Sequential single and paired substitutions in a nanobody against a GIY-YIG domain-containing protein

A tyrosine close to the C-terminal end of the target stands out in this binding site: it offers a broad aromatic face, with a polar hydroxyl group at its edge, amid lysines, an arginine and a glutamate. The target is a bacterial GIY-YIG domain-containing protein, and the sequence used may be one domain of it. GIY-YIG domains are best known from nucleases that cut DNA. The binder is a nanobody of 119 residues, numbered here sequentially along the chain. All structures are modelled, and each verdict on whether a substitution strengthens, weakens or maintains binding is likewise a computed one, not a measurement; whether any of these designs binds in reality is unknown.

Target sequence: MDLWHVYILKCCDGTLYTGIAKDVVARVKKHNSGQGAKYTRGRLPVELLYTESVGPHGDALRREMEIKRMSAGKKRKLVYSG

Starting nanobody sequence: EVQLQESGGGLVQAGGSLRLSCAASGRGFSLYDVGWFRQAPGKEREFVAEISGRNGRTYYADSVKGRFTISRDNAKNTVYLQMNSLKPEDTAVYYCAASTSAEIGKTYWGQGTQVTVSS

Backbone model:
Amino acid sequence: MDLWHVYILKCCDGTLYTGIAKDVVARVKKHNSGQGAKYTRGRLPVELLYTESVGPHGDALRREMEIKRMSAGKKRKLVYSG
Amino acid sequence: EVQLQESGGGLVQAGGSLRLSCAASGRGFSLYDVGWFRQAPGKEREFVAEISGRNGRTYYADSVKGRFTISRDNAKNTVYLQMNSLKPEDTAVYYCAASTSAEIGKTYWGQGTQVTVSS
């Protein structure tokens, strides 16, 4: 029932944004329409680079926090891992 | 599908320079983000630099900022890493990798090229 994903966007300035959503495609469209997070609204357009299916919302939140703690270099390593 | 070939590695004295090349075969390479990674013996592979496909923006690891420059020549399907002011700690196998949002979950890697910086 609850299938949450973690995703990573590349912002226009090259920085990476991490978030969670049940429908990543819809969430990316919301970001690019300017109706997403404050961080991305100032850095449009954004480009989806990475998705990972997690499951329950709590697990997705924990995974999101884990990724946000990564250095920028580690996040890029994750994006390039496939 | 993209195949990548690194070249330009070698032995160089500290303070010296090398230019690495990442040559690609395959269509649409200009749309790929291309990253350089490196791996020293006994260490994890680490990010070095990236150049974005569509807008050409660059991003560098803190350890190489100001010393390394990534660039691309789309006419030659090649990405370069100019490495200046080389230090012994830059010694590693350097790999290029290509990724694109059109193929999320698929990364193409080169075979690597050895860079050795002697003191």

The distinctive tyrosine is target residue Y80. In the starting model, binder residues F37, E50, A97, S99, T107 and W109 all pack on it. Around it, binder E50 forms salt bridges with target K10 and R76, binder D33 pairs with K10, and binder E44 pairs with K77. On the other side of the site, binder S101 and I104 meet the target strand that carries E47, L48, L49 and Y50. This starting design is the first reference, and each mutant is compared with the reference current at the time.

The first mutant carries the substitution S101T, in CDR3. Its predicted affinity falls. In the reference, S101 hydrogen-bonds to target E47 and packs on it; T101 keeps the packing but loses the hydrogen bond. Threonine also has a hydroxyl group, so its extra bulk may be what disturbs the contact. The reference is retained.

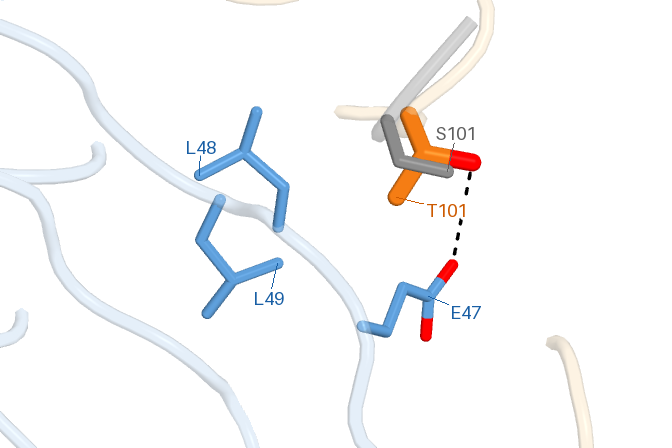
Close-up of S101T, with the old side chain in gray, the new one in orange and target residues E47, L48 and L49 in blue. These views use one predicted model apiece and draw its polar contacts as dashes; some don't hold up in repeat predictions, and the text doesn't count them.

The next mutant combines D33Q in CDR1 with S52L in CDR2. The pair is predicted to be strongly harmful. In the reference, D33 forms a salt bridge with target K10, although it also lies near the like-charged E47, and S52 hydrogen-bonds to K10. Neither new side chain is placed with confidence. Glutamine has no charge and leucine no polar group to offer a lysine, which probably contributes, but the two effects cannot be separated. The reference stands.

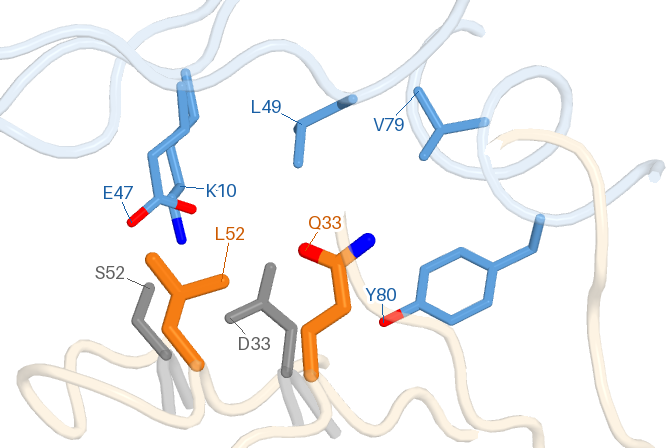
Close-up of D33Q and S52L, with target residues K10, E47, L49, V79 and Y80.

A further mutant joins S101N to G105T, both in CDR3. The modelled interface deteriorates markedly. S101 again starts with its hydrogen bond to target E47, while G105 only grazes target G82. The model gives no reliable position for N101 or T105. Both replacements are larger than the originals, and crowding is a possible cause, though the blame cannot be assigned to either one. The reference does not change.

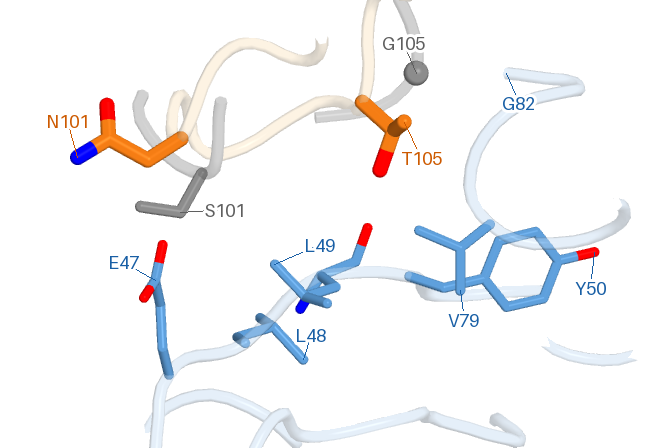
Close-up of S101N and G105T, the mutant laid onto the earlier design's pose, with target residues E47, L48, L49, Y50, V79 and G82.

S101K places a lysine at the same CDR3 position. Predicted binding is greatly reduced. A positive charge might be expected to suit target E47, yet the contacts of S101 are not replaced by any that can be read with confidence. Charge alone therefore does not account for the result; the length of lysine, where a small serine sat, is a more plausible reason. The reference is kept.

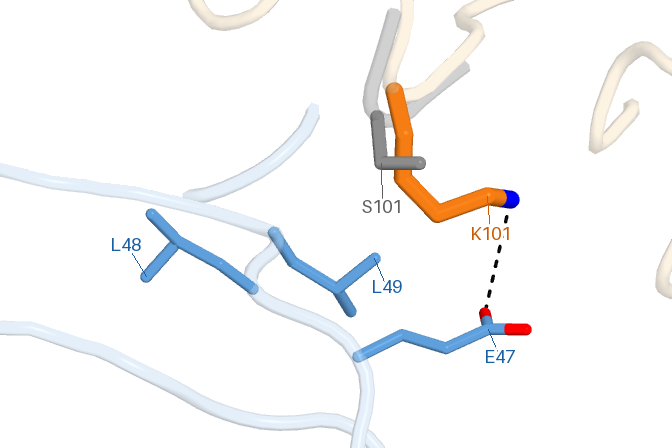
Close-up of S101K, with target residues E47, L48 and L49.

The following mutant pairs D33Y in CDR1 with I104M in CDR3. Predicted affinity drops steeply. D33 gives up its salt bridge with target K10, and I104 its packing on target L48, without a trustworthy placement for either Y33 or M104. Tyrosine cannot supply the negative charge that faces K10, a likely part of the loss, whereas the share due to methionine remains unknown. The reference carries over unaltered.

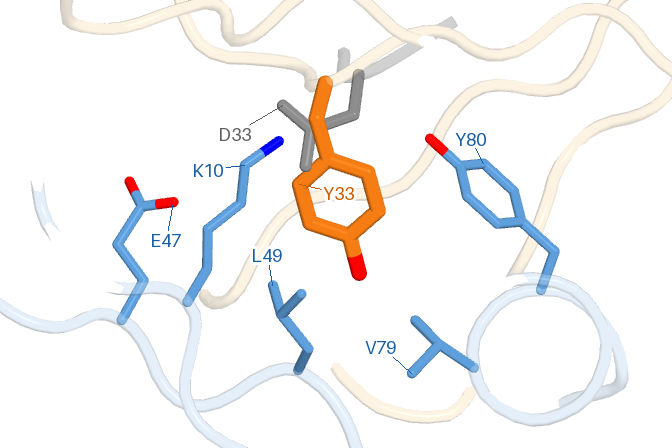
Close-up of D33Y, with target residues K10, E47, L49, V79 and Y80.

In S99D, a CDR3 serine becomes an aspartate. This substitution is predicted to be severely harmful. S99 packs on target Y80 in the reference, and D99 has no dependable position in the model. A charged group is probably a poor match for the face of an aromatic ring. The reference remains in place.

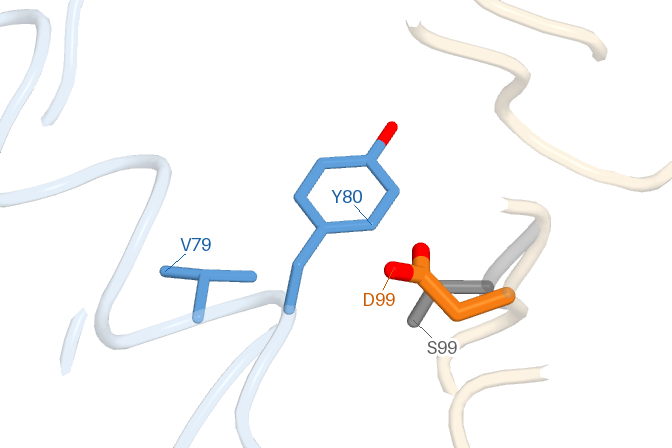
Close-up of S99D, the mutant laid onto the earlier design's pose, with target residues V79 and Y80.

Two arginines enter together in the next mutant, Y59R in CDR2 and G105R in CDR3. Predicted binding is reduced. Y59 packs on target R76 in the reference, and G105 has only a marginal contact with target G82; neither arginine is modelled with certainty. An arginine at position 59 would bring a second positive charge towards R76, which may explain part of the decline, but G105R could also contribute. The reference is unchanged.

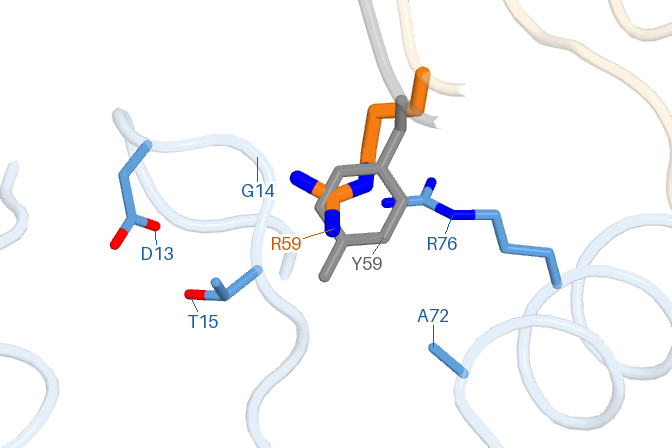
Close-up of Y59R, with target residues D13, G14, T15, A72 and R76.

Another CDR3 pair follows, A102R with I104V. The modelled interface improves, and this mutant becomes the reference. V104 still packs on target L48 and now also on Y50, so the smaller nonpolar side chain keeps a nonpolar setting. R102, like the alanine before it, has no steady contact with the target, while S101 loses its packing on target E47. The added contact with Y50 may help, but the gain belongs to the pair, and the contacts do not show what R102 adds.

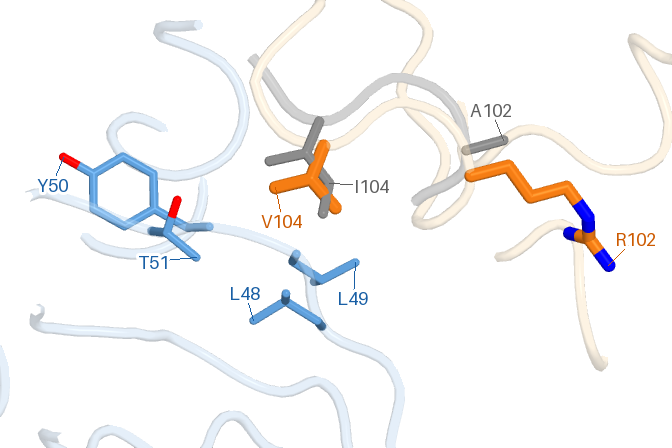
Close-up of I104V and A102R, with target residues L48, L49, Y50 and T51.

Built on this new reference, S101P puts proline in CDR3. Predicted affinity falls. S101 now touches target E47 and L48 only lightly, and P101 actually packs on E47. More contact thus goes with a poorer prediction. Proline is rigid and may strain the loop, although the contacts themselves do not show this. The design with R102 and V104 stays as the reference.

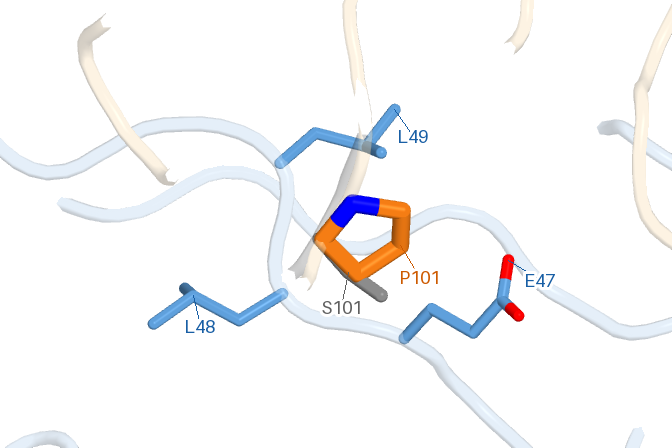
Close-up of S101P, with target residues E47, L48 and L49.

A98F and S99L, neighbours in CDR3, are introduced together. The double substitution is predicted to be harmful. F98 has the same faint contact with target Y80 as A98 had, whereas L99 packs on target L49 as well as on Y80. Elsewhere, binder R54 loses its packing on target E47. The extra bulk may shift the surroundings, but nothing here tells the phenylalanine's effect from the leucine's. The reference is not replaced.

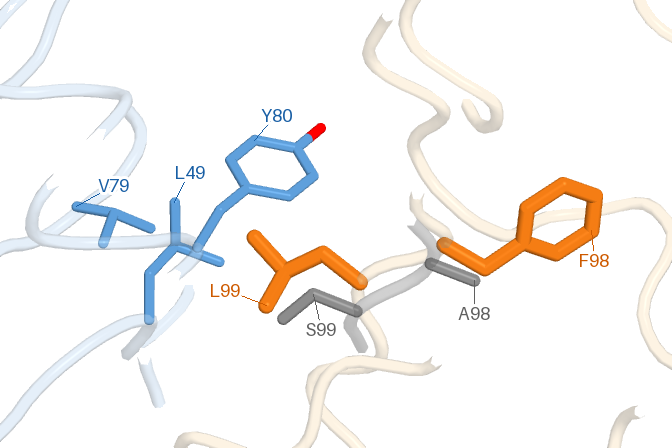
Close-up of S99L and A98F, with target residues L49, V79 and Y80.

The S99V mutant changes the same CDR3 serine on its own. Predicted affinity rises substantially, and the mutant takes over as the reference. V99 packs on target Y80, as S99 did, but with a nonpolar side chain, which probably suits the aromatic ring better than a hydroxyl group. Two contacts also appear elsewhere: the backbone of binder G35 hydrogen-bonds to Y80, and the side chain of T107 hydrogen-bonds to the backbone of target G82.

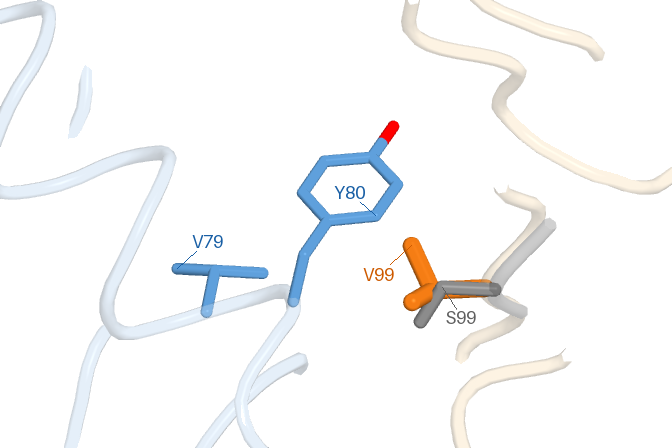
Close-up of S99V, with target residues V79 and Y80.

V99I then exchanges that valine for isoleucine. Predicted binding is essentially unchanged. I99 retains the packing on target Y80 and adds packing on L49, yet this extra contact brings no predicted benefit. Both side chains are nonpolar and branched, which fits their near equivalence. Without an improvement, V99 remains in the reference.

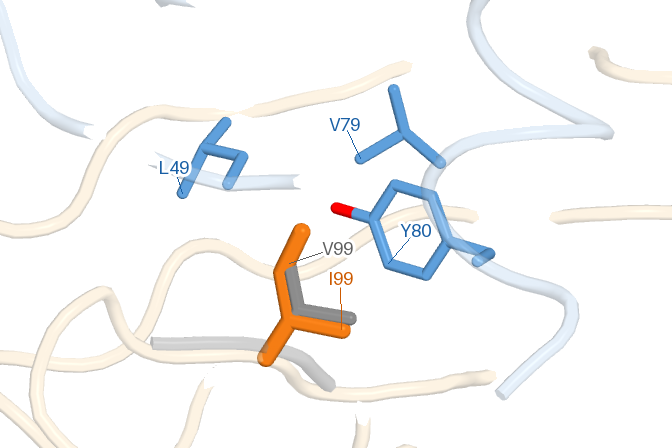
Close-up of V99I, with target residues L49, V79 and Y80.

R57Y alters a CDR2 arginine. The substitution is predicted to be harmless, with affinity about level. The side chain of R57 hydrogen-bonds to the backbone of target C12 and packs on target D13; Y57 loses the hydrogen bond but keeps the packing. That remaining contact may be enough to preserve the prediction. As the mutant is no better, the reference keeps R57.

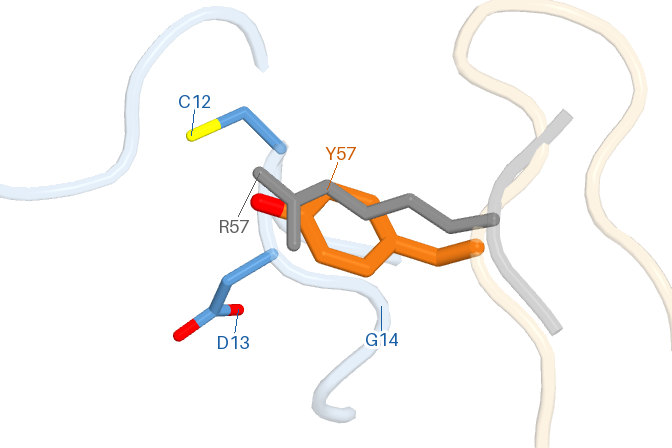
Close-up of R57Y, with target residues C12, D13 and G14.

The next mutant makes two substitutions in CDR2, E50I and R54Y. The modelled interface deteriorates severely. E50 forms salt bridges with target K10 and R76, hydrogen-bonds to Y80 and packs on it, while R54 pairs with target E47. Neither I50 nor Y54 has a confident placement. The pair removes a negative charge facing two positive residues and a positive charge facing a negative one, a probable cause of the loss, though the shares are not resolved. The reference holds.

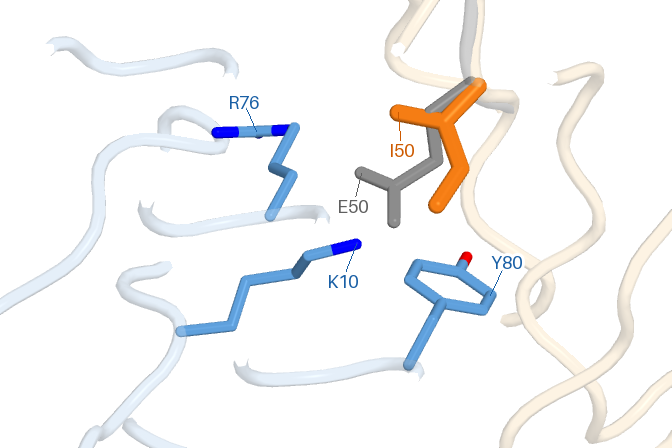
Close-up of E50I, the mutant laid onto the earlier design's pose, with target residues K10, R76 and Y80.

G35P replaces a CDR1 glycine with proline. Predicted affinity collapses. The contact at stake is the hydrogen bond from the backbone of G35 to target Y80, and P35 is not modelled in any reliable position. The rigidity of proline probably does not suit a place where the backbone itself makes the contact. G35 stays in the reference.

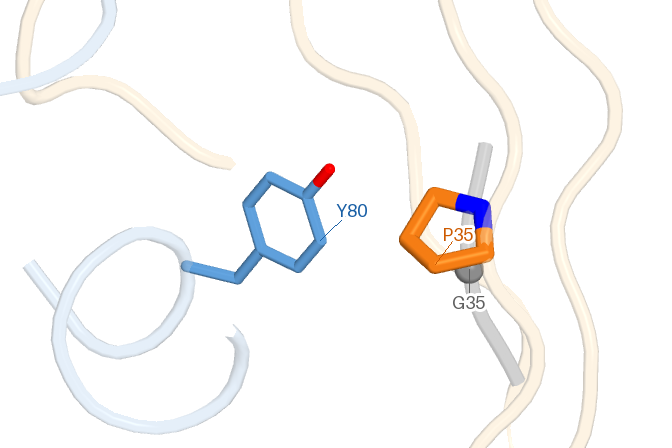
Close-up of G35P, with target residue Y80.

D33S in CDR1 is combined with T100F in CDR3. Predicted binding is reduced. S33 hydrogen-bonds to target K10, and its backbone to Y80, but the salt bridge between D33 and K10 is gone. F100 touches target L49 as lightly as T100 did. Elsewhere, V99 gains packing on L49, and R57 loses its hydrogen bond to the backbone of C12. The missing charge at position 33 is a likely factor, although T100F cannot be excluded. The reference persists.

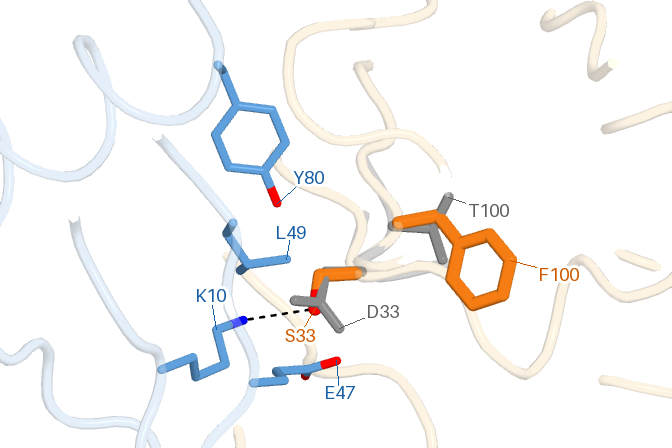
Close-up of D33S and T100F, with target residues K10, E47, L49 and Y80.

G35S in CDR1 and S52H in CDR2 form another double mutant. It is predicted to be harmful. S35 hydrogen-bonds to target Y80 and packs on it, in place of the backbone hydrogen bond of G35. H52 packs on target K10, but the hydrogen bond from S52 is lost. Losing that polar contact may matter, yet the contacts do not settle which substitution is responsible. The reference is again retained.

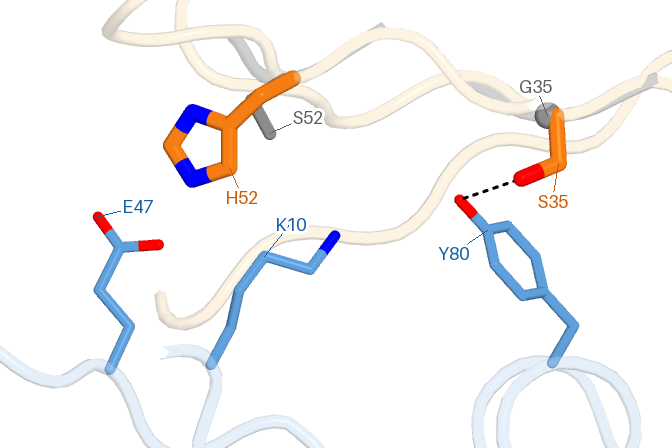
Close-up of S52H and G35S, with target residues K10, E47 and Y80.

The best design overall is therefore the starting nanobody with S99V, A102R and I104V, and its predicted affinity is far above that of the start.

Final nanobody sequence: EVQLQESGGGLVQAGGSLRLSCAASGRGFSLYDVGWFRQAPGKEREFVAEISGRNGRTYYADSVKGRFTISRDNAKNTVYLQMNSLKPEDTAVYYCAAVTSREVGKTYWGQGTQVTVSS

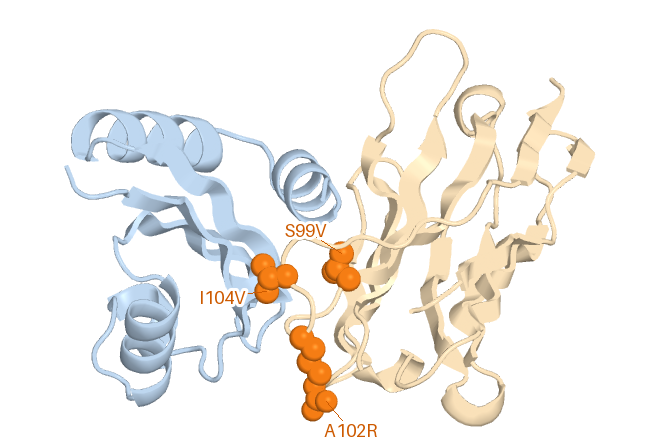
The whole final complex, with the target in pale blue, the binder in pale orange and the side chains that differ from the start as orange spheres.

Taken together, the predictions favor a binder that surrounds target Y80 with nonpolar and aromatic side chains and meets the nearby charges with opposite ones. At position 99, a branched nonpolar residue is favored: valine improves on serine, isoleucine equals valine, and aspartate is strongly disfavored. Leucine fares worse than serine there, but only together with A98F, so its own effect is open.

The charged positions call for similar care. Every replacement of D33 lowers predicted binding, which supports a negative charge opposite K10, though each was tested with a second substitution. E50, facing K10 and R76, and R54, facing E47, also appear worth keeping, with the caveat that they were changed only as a pair. A small polar residue at position 52 is likewise favored only tentatively. An arginine at position 59, near R76, looks unwise, again from a paired test.

Position 101 favors a small serine: threonine, proline and lysine alone, and asparagine alongside G105T, are all predicted to be worse. Position 35 favors glycine, most clearly over proline. Position 104 suits a nonpolar side chain against L48 and Y50, with valine favored only in company with A102R. Position 57 is more tolerant, since arginine and tyrosine are predicted to serve about equally well. Finally, an added contact is not in itself a gain, as S101P and V99I both show; what the predictions favor is a side chain whose size, charge and polarity fit its place.